# Substitutions in a minibinder against a YlbF family regulator

The surface that this minibinder covers on its target, a YlbF family regulator, is mostly helical, with nonpolar side chains lying among charged and polar ones. All structures and binding effects described here come from computation rather than measurement.

Target sequence: MSNPYDKARELARSIKESDAYQKFMEQKKLIDEDPETKTMLSDFQKRQYELQLKQMNEEELSEEDSKKLQELFQILSLNNKASDYLAAEYQFGLMMQEISKTLSDIIDE

Starting binder, 86 residues: SPEEAKKAYVYELRRILDGITGFLEISIEDAGPGSPELRRLLHEFEEVKRELLEAVRNENPAEAREKVRRLKEIFREIFRVLDRLQ

The binder's helices 1 and 3 supply most of the interface. Each variant is built on the best design so far, called the template, and compared with it.

## Y11E and I20L

In binder helix 1, Y11 rests against target K101, and I20 against target Y49 and L53. Once Y11E and I20L are introduced, the design becomes a far weaker predicted binder. No reliable complex emerges, so neither substitution can be singled out, and the template stays.

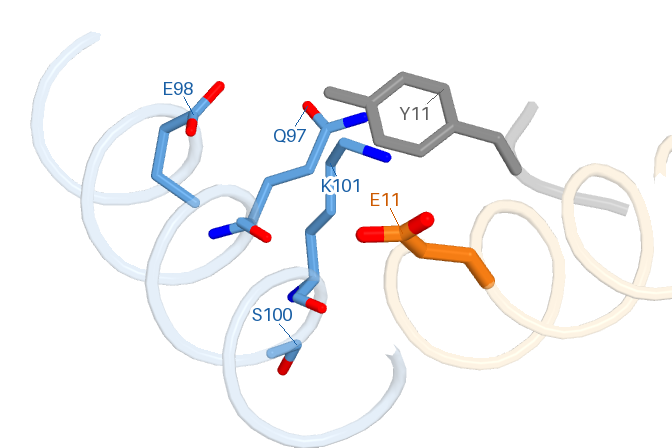
Y11E near target Q97, E98 and K101, with the old side chain gray, the new one orange and target residues blue. Dashes in these pictures mark polar contacts in a single prediction; a bond that most other predictions lack is treated as absent in the text.

## A64Y and F79M

In helix 3, A64 has no stable target contact, while F79 touches target K46. A64Y with F79M yields a binder predicted to grip the target more firmly than the template does. Y64 hydrogen-bonds to the backbone of target M56, M79 keeps the K46 contact, and binder D30 gains a salt bridge to target K28. Tyrosine's longer reach may help, though its effect is not isolated. Both substitutions are carried forward.

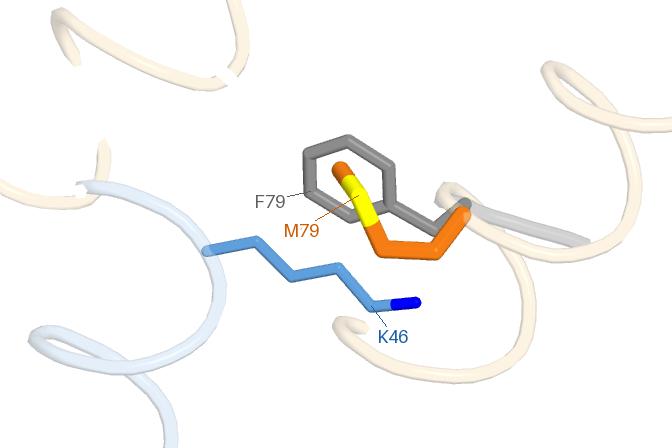
F79M beside target K46.

## I16T and V68T

I16 in helix 1 contacts target Q52 and M56, and V68 in helix 3 contacts target M56 and N57. Carrying I16T and V68T, the binder is impaired in predicted binding. T68 adds a hydrogen bond to N57, but T16 only grazes Q52, and binder Y64 loses its hydrogen bond. Nonpolar cover around M56 may matter more than the added polar contact.

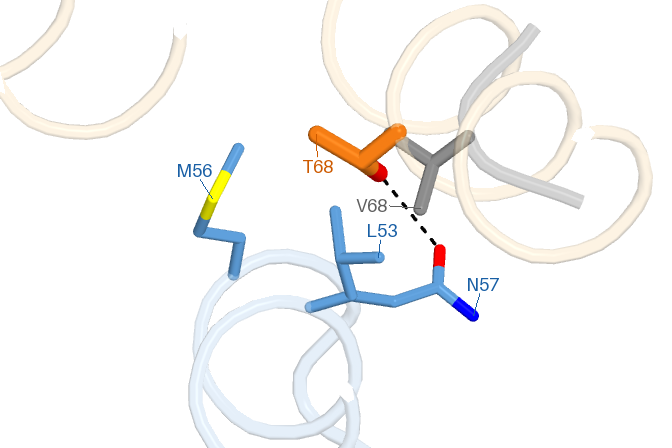
V68T with target L53, M56 and N57.

## F75L and M79L

F75 in helix 3 sits among target K46, Y49, E50 and L53, and binder M79 also touches K46. F75L and M79L, when placed in the template, shift predicted binding very unfavorably. The model finds no dependable binding mode, perhaps because leucine cannot replace the broad ring at 75.

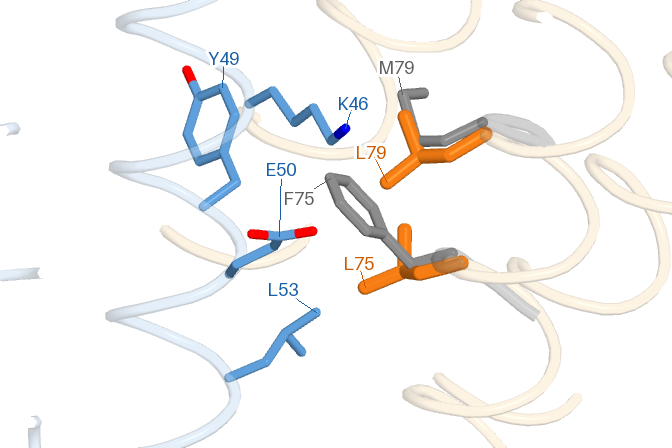
F75L and M79L overlaid on the earlier pose, with target K46, Y49, E50 and L53.

## F23E and Y64E

F23 in helix 1 lies against target Q45, K46 and Y49, while binder Y64 bonds to the backbone of target M56. The predicted grip of the F23E and Y64E variant loosens sharply, and its placement becomes uncertain. Burying a charge where F23 sat is probably costly, though losing the tyrosine may contribute.

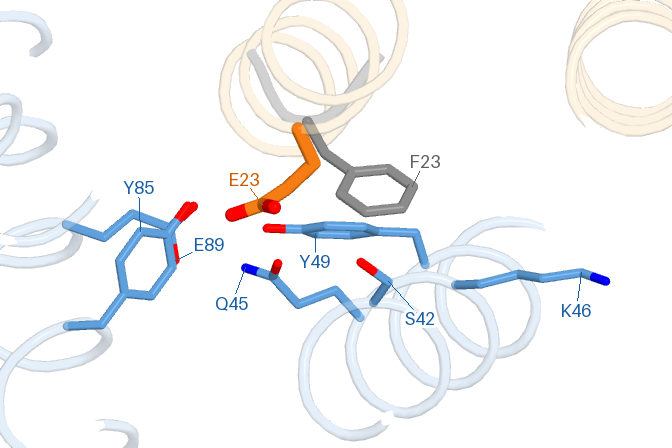
F23E overlaid on the earlier pose, near target Q45, K46 and Y49.

## T21V and F75M

T21 in helix 1 has no lasting target contact, whereas F75 nestles by target Y49 and L53. Once T21V and F75M are introduced, the binder is expected to be much weaker. No convincing complex forms, and flexible methionine may be another poor stand-in for the ring.

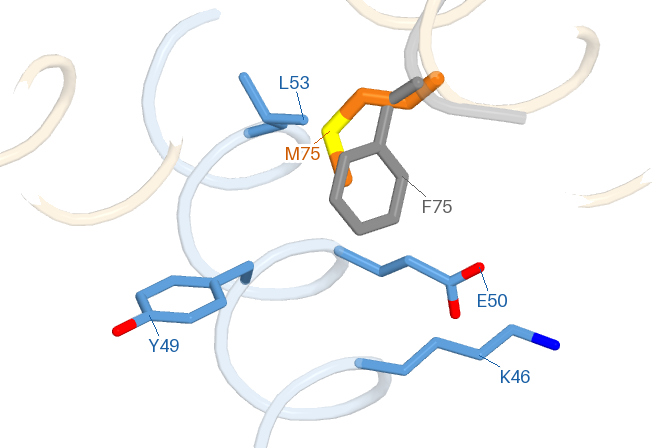
F75M overlaid on the earlier pose, with target K46, Y49, E50 and L53.

## G19R

G19 in helix 1 only brushes target Y49. G19R yields a binder that, in the model, grips more firmly than the template. R19 forms a salt bridge with target E89, and binder L71 now meets target L53. The likely reason is that arginine reaches an acidic partner that glycine leaves unused. G19R joins the template.

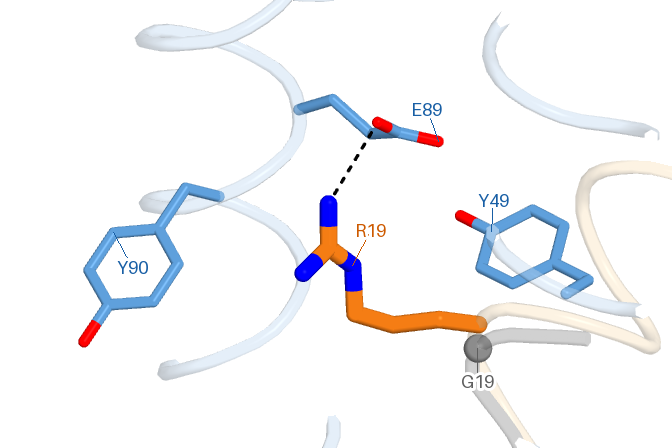
G19R with target Y49, E89 and Y90.

## R15V and L53K

R15 in helix 1 touches target Q97, while the binder's own L53, in helix 2, makes no consistent target contact. Carrying R15V and L53K, the binder is impaired in computed binding. V15 still meets Q97, but binder I16 loses target M56, and binder Y11 and R65 lose hydrogen bonds to target E98 and N57. Either substitution might subtly reseat the helices.

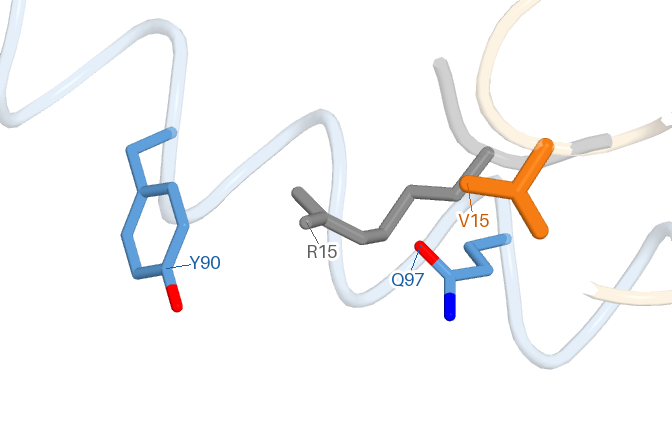
R15V with target Y90 and Q97.

## D18P and M79W

D18 in helix 1 skims target Q97 and S100, and M79 touches target K46. Placed in the template, D18P and M79W leave predicted binding about where it was. P18 settles against target M96, Q97 and S100, and W79 extends to target S42 and Q45, but binder Y11 loses its contacts. Gains and losses may cancel, and neither substitution is kept.

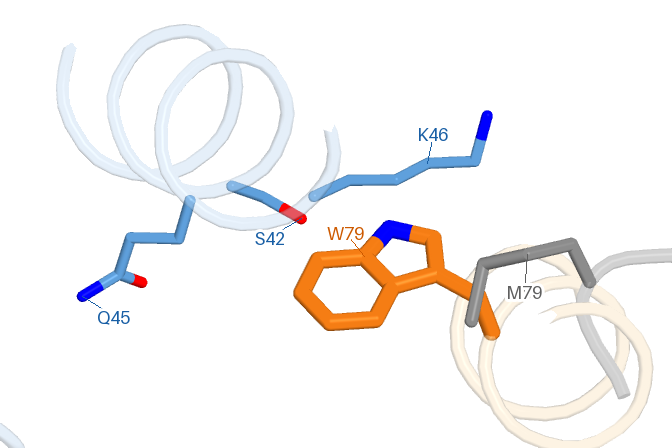
M79W with target S42, Q45 and K46.

## F23V and L71F

F23 contacts target Q45, K46 and Y49, and L71 in helix 3 contacts target L53. The modelled grip of the F23V and L71F variant loosens greatly, leaving no trustworthy arrangement. Valine may leave a gap, or the new phenylalanine may crowd its neighbors.

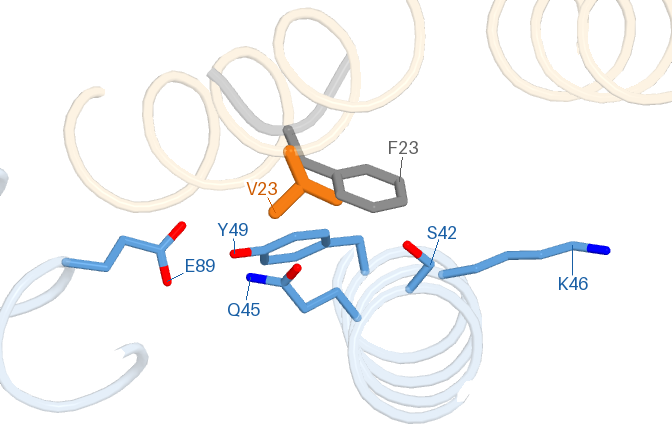
F23V overlaid on the earlier pose, near target Q45, K46 and Y49.

## I20V and L53Q

I20 leans on target Y49 and L53, while binder L53 lacks a regular target partner. With I20V and L53Q introduced, the design becomes a far weaker predicted binder and cannot be placed reliably. Shortening residue 20 could loosen the interface, or glutamine could unsettle the binder's fold.

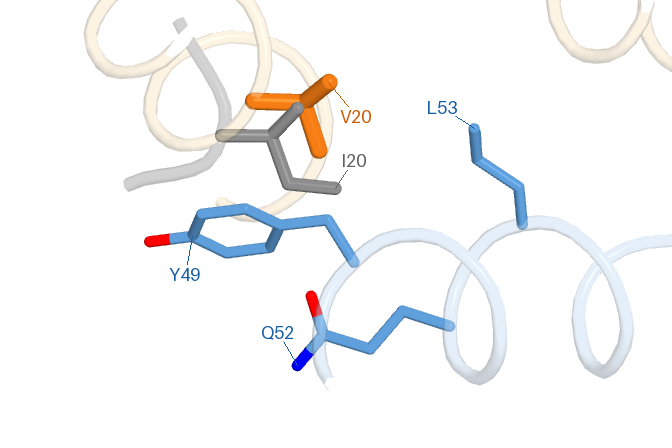
I20V with target Y49, Q52 and L53.

## Y11A and V68A

In this template Y11 touches target Q97 and K101 and hydrogen-bonds to target E98, while V68 meets target M56 and N57. Y11A with V68A yields a binder predicted to grip about as firmly. A11 scarcely reaches Q97, A68 retains M56, and binder R69 gains a backbone hydrogen bond to N57. Neither original side chain appears essential, but the template stays.

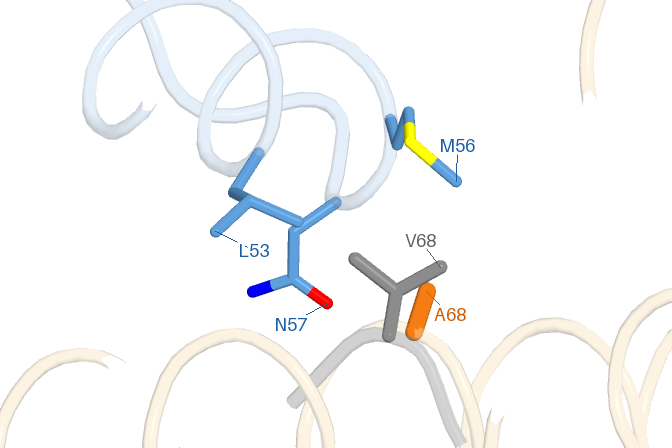
V68A with target L53, M56 and N57.

## Y11D and R15F

Y11 and R15 lie a turn apart on helix 1, both touching target Q97. Carrying Y11D and R15F, the binder is greatly improved in predicted binding. F15 spreads over target Y90, G93, L94 and Q97, D11 rests against target K101, and binder K7 gains a salt bridge to target D105.

Because G93 has no side chain, it plausibly leaves a hollow for the ring, while aspartate may suit the nearby lysine's charge. The gain belongs to the pair, and both enter the template.

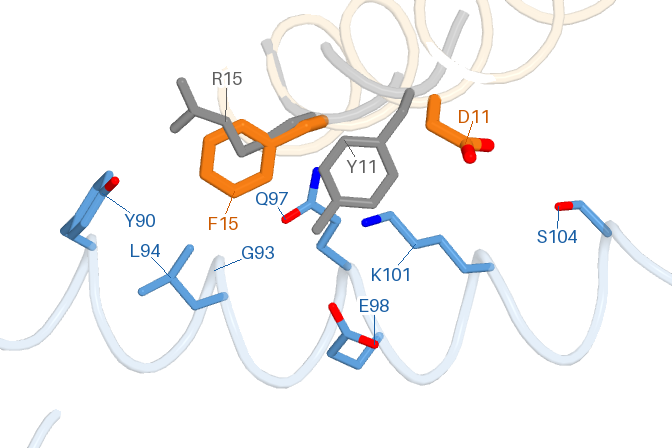
R15F and Y11D with target Y90, G93, L94, Q97 and K101.

## R14M and F75H

R14 in helix 1 hydrogen-bonds to target S104, and F75 lies by target Y49 and L53. Placed in the template, R14M and F75H shift computed binding very unfavorably. Without a credible complex, contacts cannot show which is responsible.

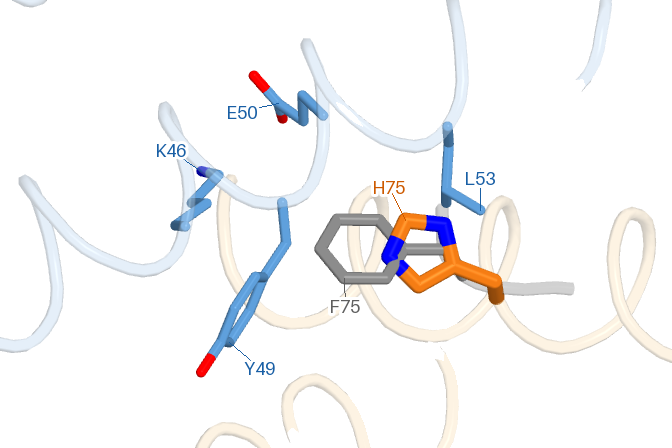
F75H with target K46, Y49, E50 and L53.

## R14M

Here only R14, the partner of target S104, changes. The predicted grip of the R14M variant neither tightens nor loosens appreciably. M14 lies against target S100 and S104, which may offset the lost hydrogen bond. It is not kept, and the result points to F75H as the liability in the preceding pair.

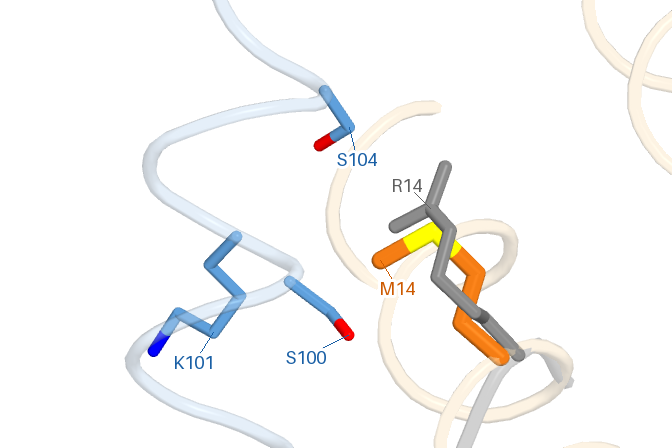
R14M with target S100, K101 and S104.

## F15W

F15 covers target Y90, G93, L94 and Q97. Once F15W is introduced, the binder is predicted to be weaker. W15 touches the same residues, so contacts do not explain the loss. The larger ring may fit less comfortably.

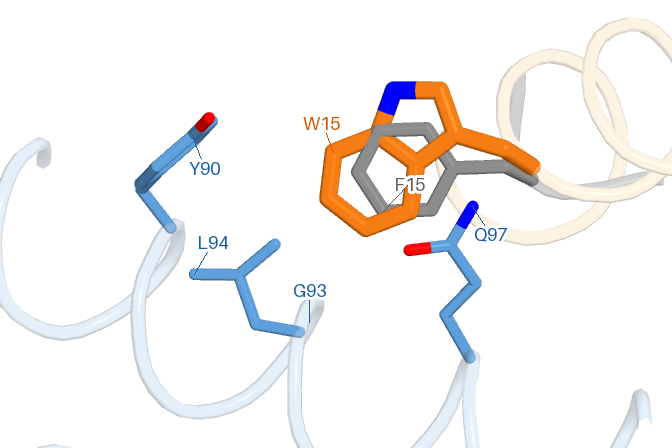
F15W with target Y90, G93, L94 and Q97.

## F75H

F75, among target K46, Y49, E50 and L53, now changes alone. F75H yields a binder expected to grip far less firmly, with no well-defined bound position. Histidine is aromatic but smaller and more polar, suggesting that this site needs a hydrophobic ring.

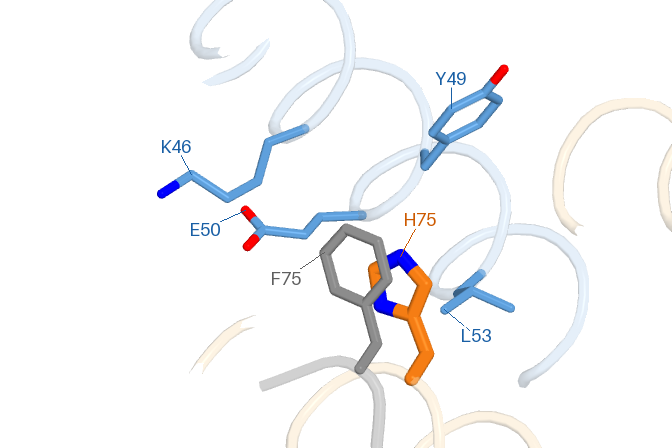
F75H among target K46, Y49, E50 and L53.

## K6R and F75H

K6 in helix 1 has no persistent target contact, unlike F75 beside target Y49. Carrying K6R and F75H, the binder is severely impaired in predicted binding. Its placement is again uncertain, and the conservative change at 6 apparently cannot make up for histidine at 75.

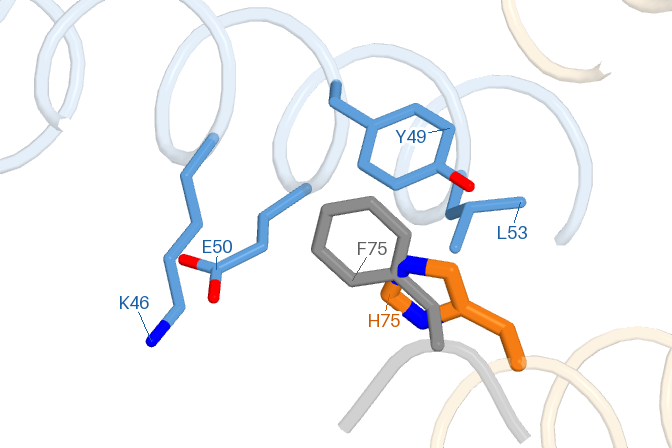
F75H in the paired variant, with target K46, Y49, E50 and L53.

## The resulting design

The best design carries Y11D, R15F, G19R, A64Y and F79M. It is predicted to bind far better than the starting binder, with a confidently modelled interface.

Final sequence: SPEEAKKAYVDELRFILDRITGFLEISIEDAGPGSPELRRLLHEFEEVKRELLEAVRNENPAEYREKVRRLKEIFREIMRVLDRLQ

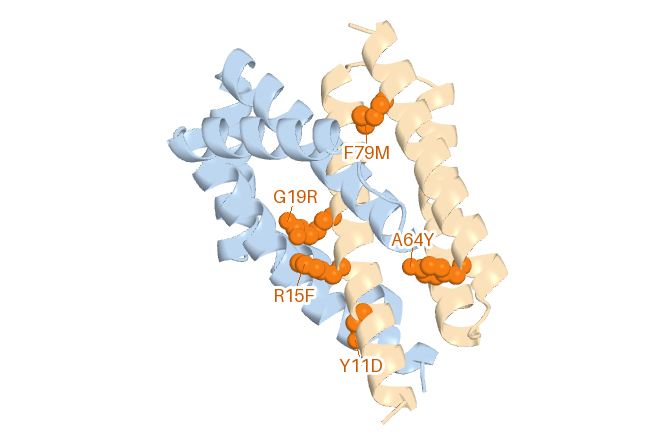
The final complex, with the target pale blue, the binder pale orange and the substituted side chains as orange spheres.

## What this target wants from a binder

The predictions favor hydrophobic cover along the target helix bearing Y49, L53 and M56. The clearest requirement is binder F75: histidine alone causes a large predicted loss, as do pairs containing leucine or methionine there. Binder I16, I20 and F23 also look worth keeping, although that evidence comes from paired substitutions.

Around this core, the predictions favor arginine at binder position 19, facing target E89. They also favor phenylalanine at 15, over target Y90, G93 and L94, together with aspartate at 11, and tyrosine at 64, reaching the backbone of target M56, together with methionine at 79. Binder positions 11, 14, 68 and 79 tolerate some variety.

The models argue against tryptophan at 15 and against smaller or more polar side chains at 16, 20, 23 and 75. Extra contacts alone do not guarantee better predicted binding, particularly when others are lost in exchange.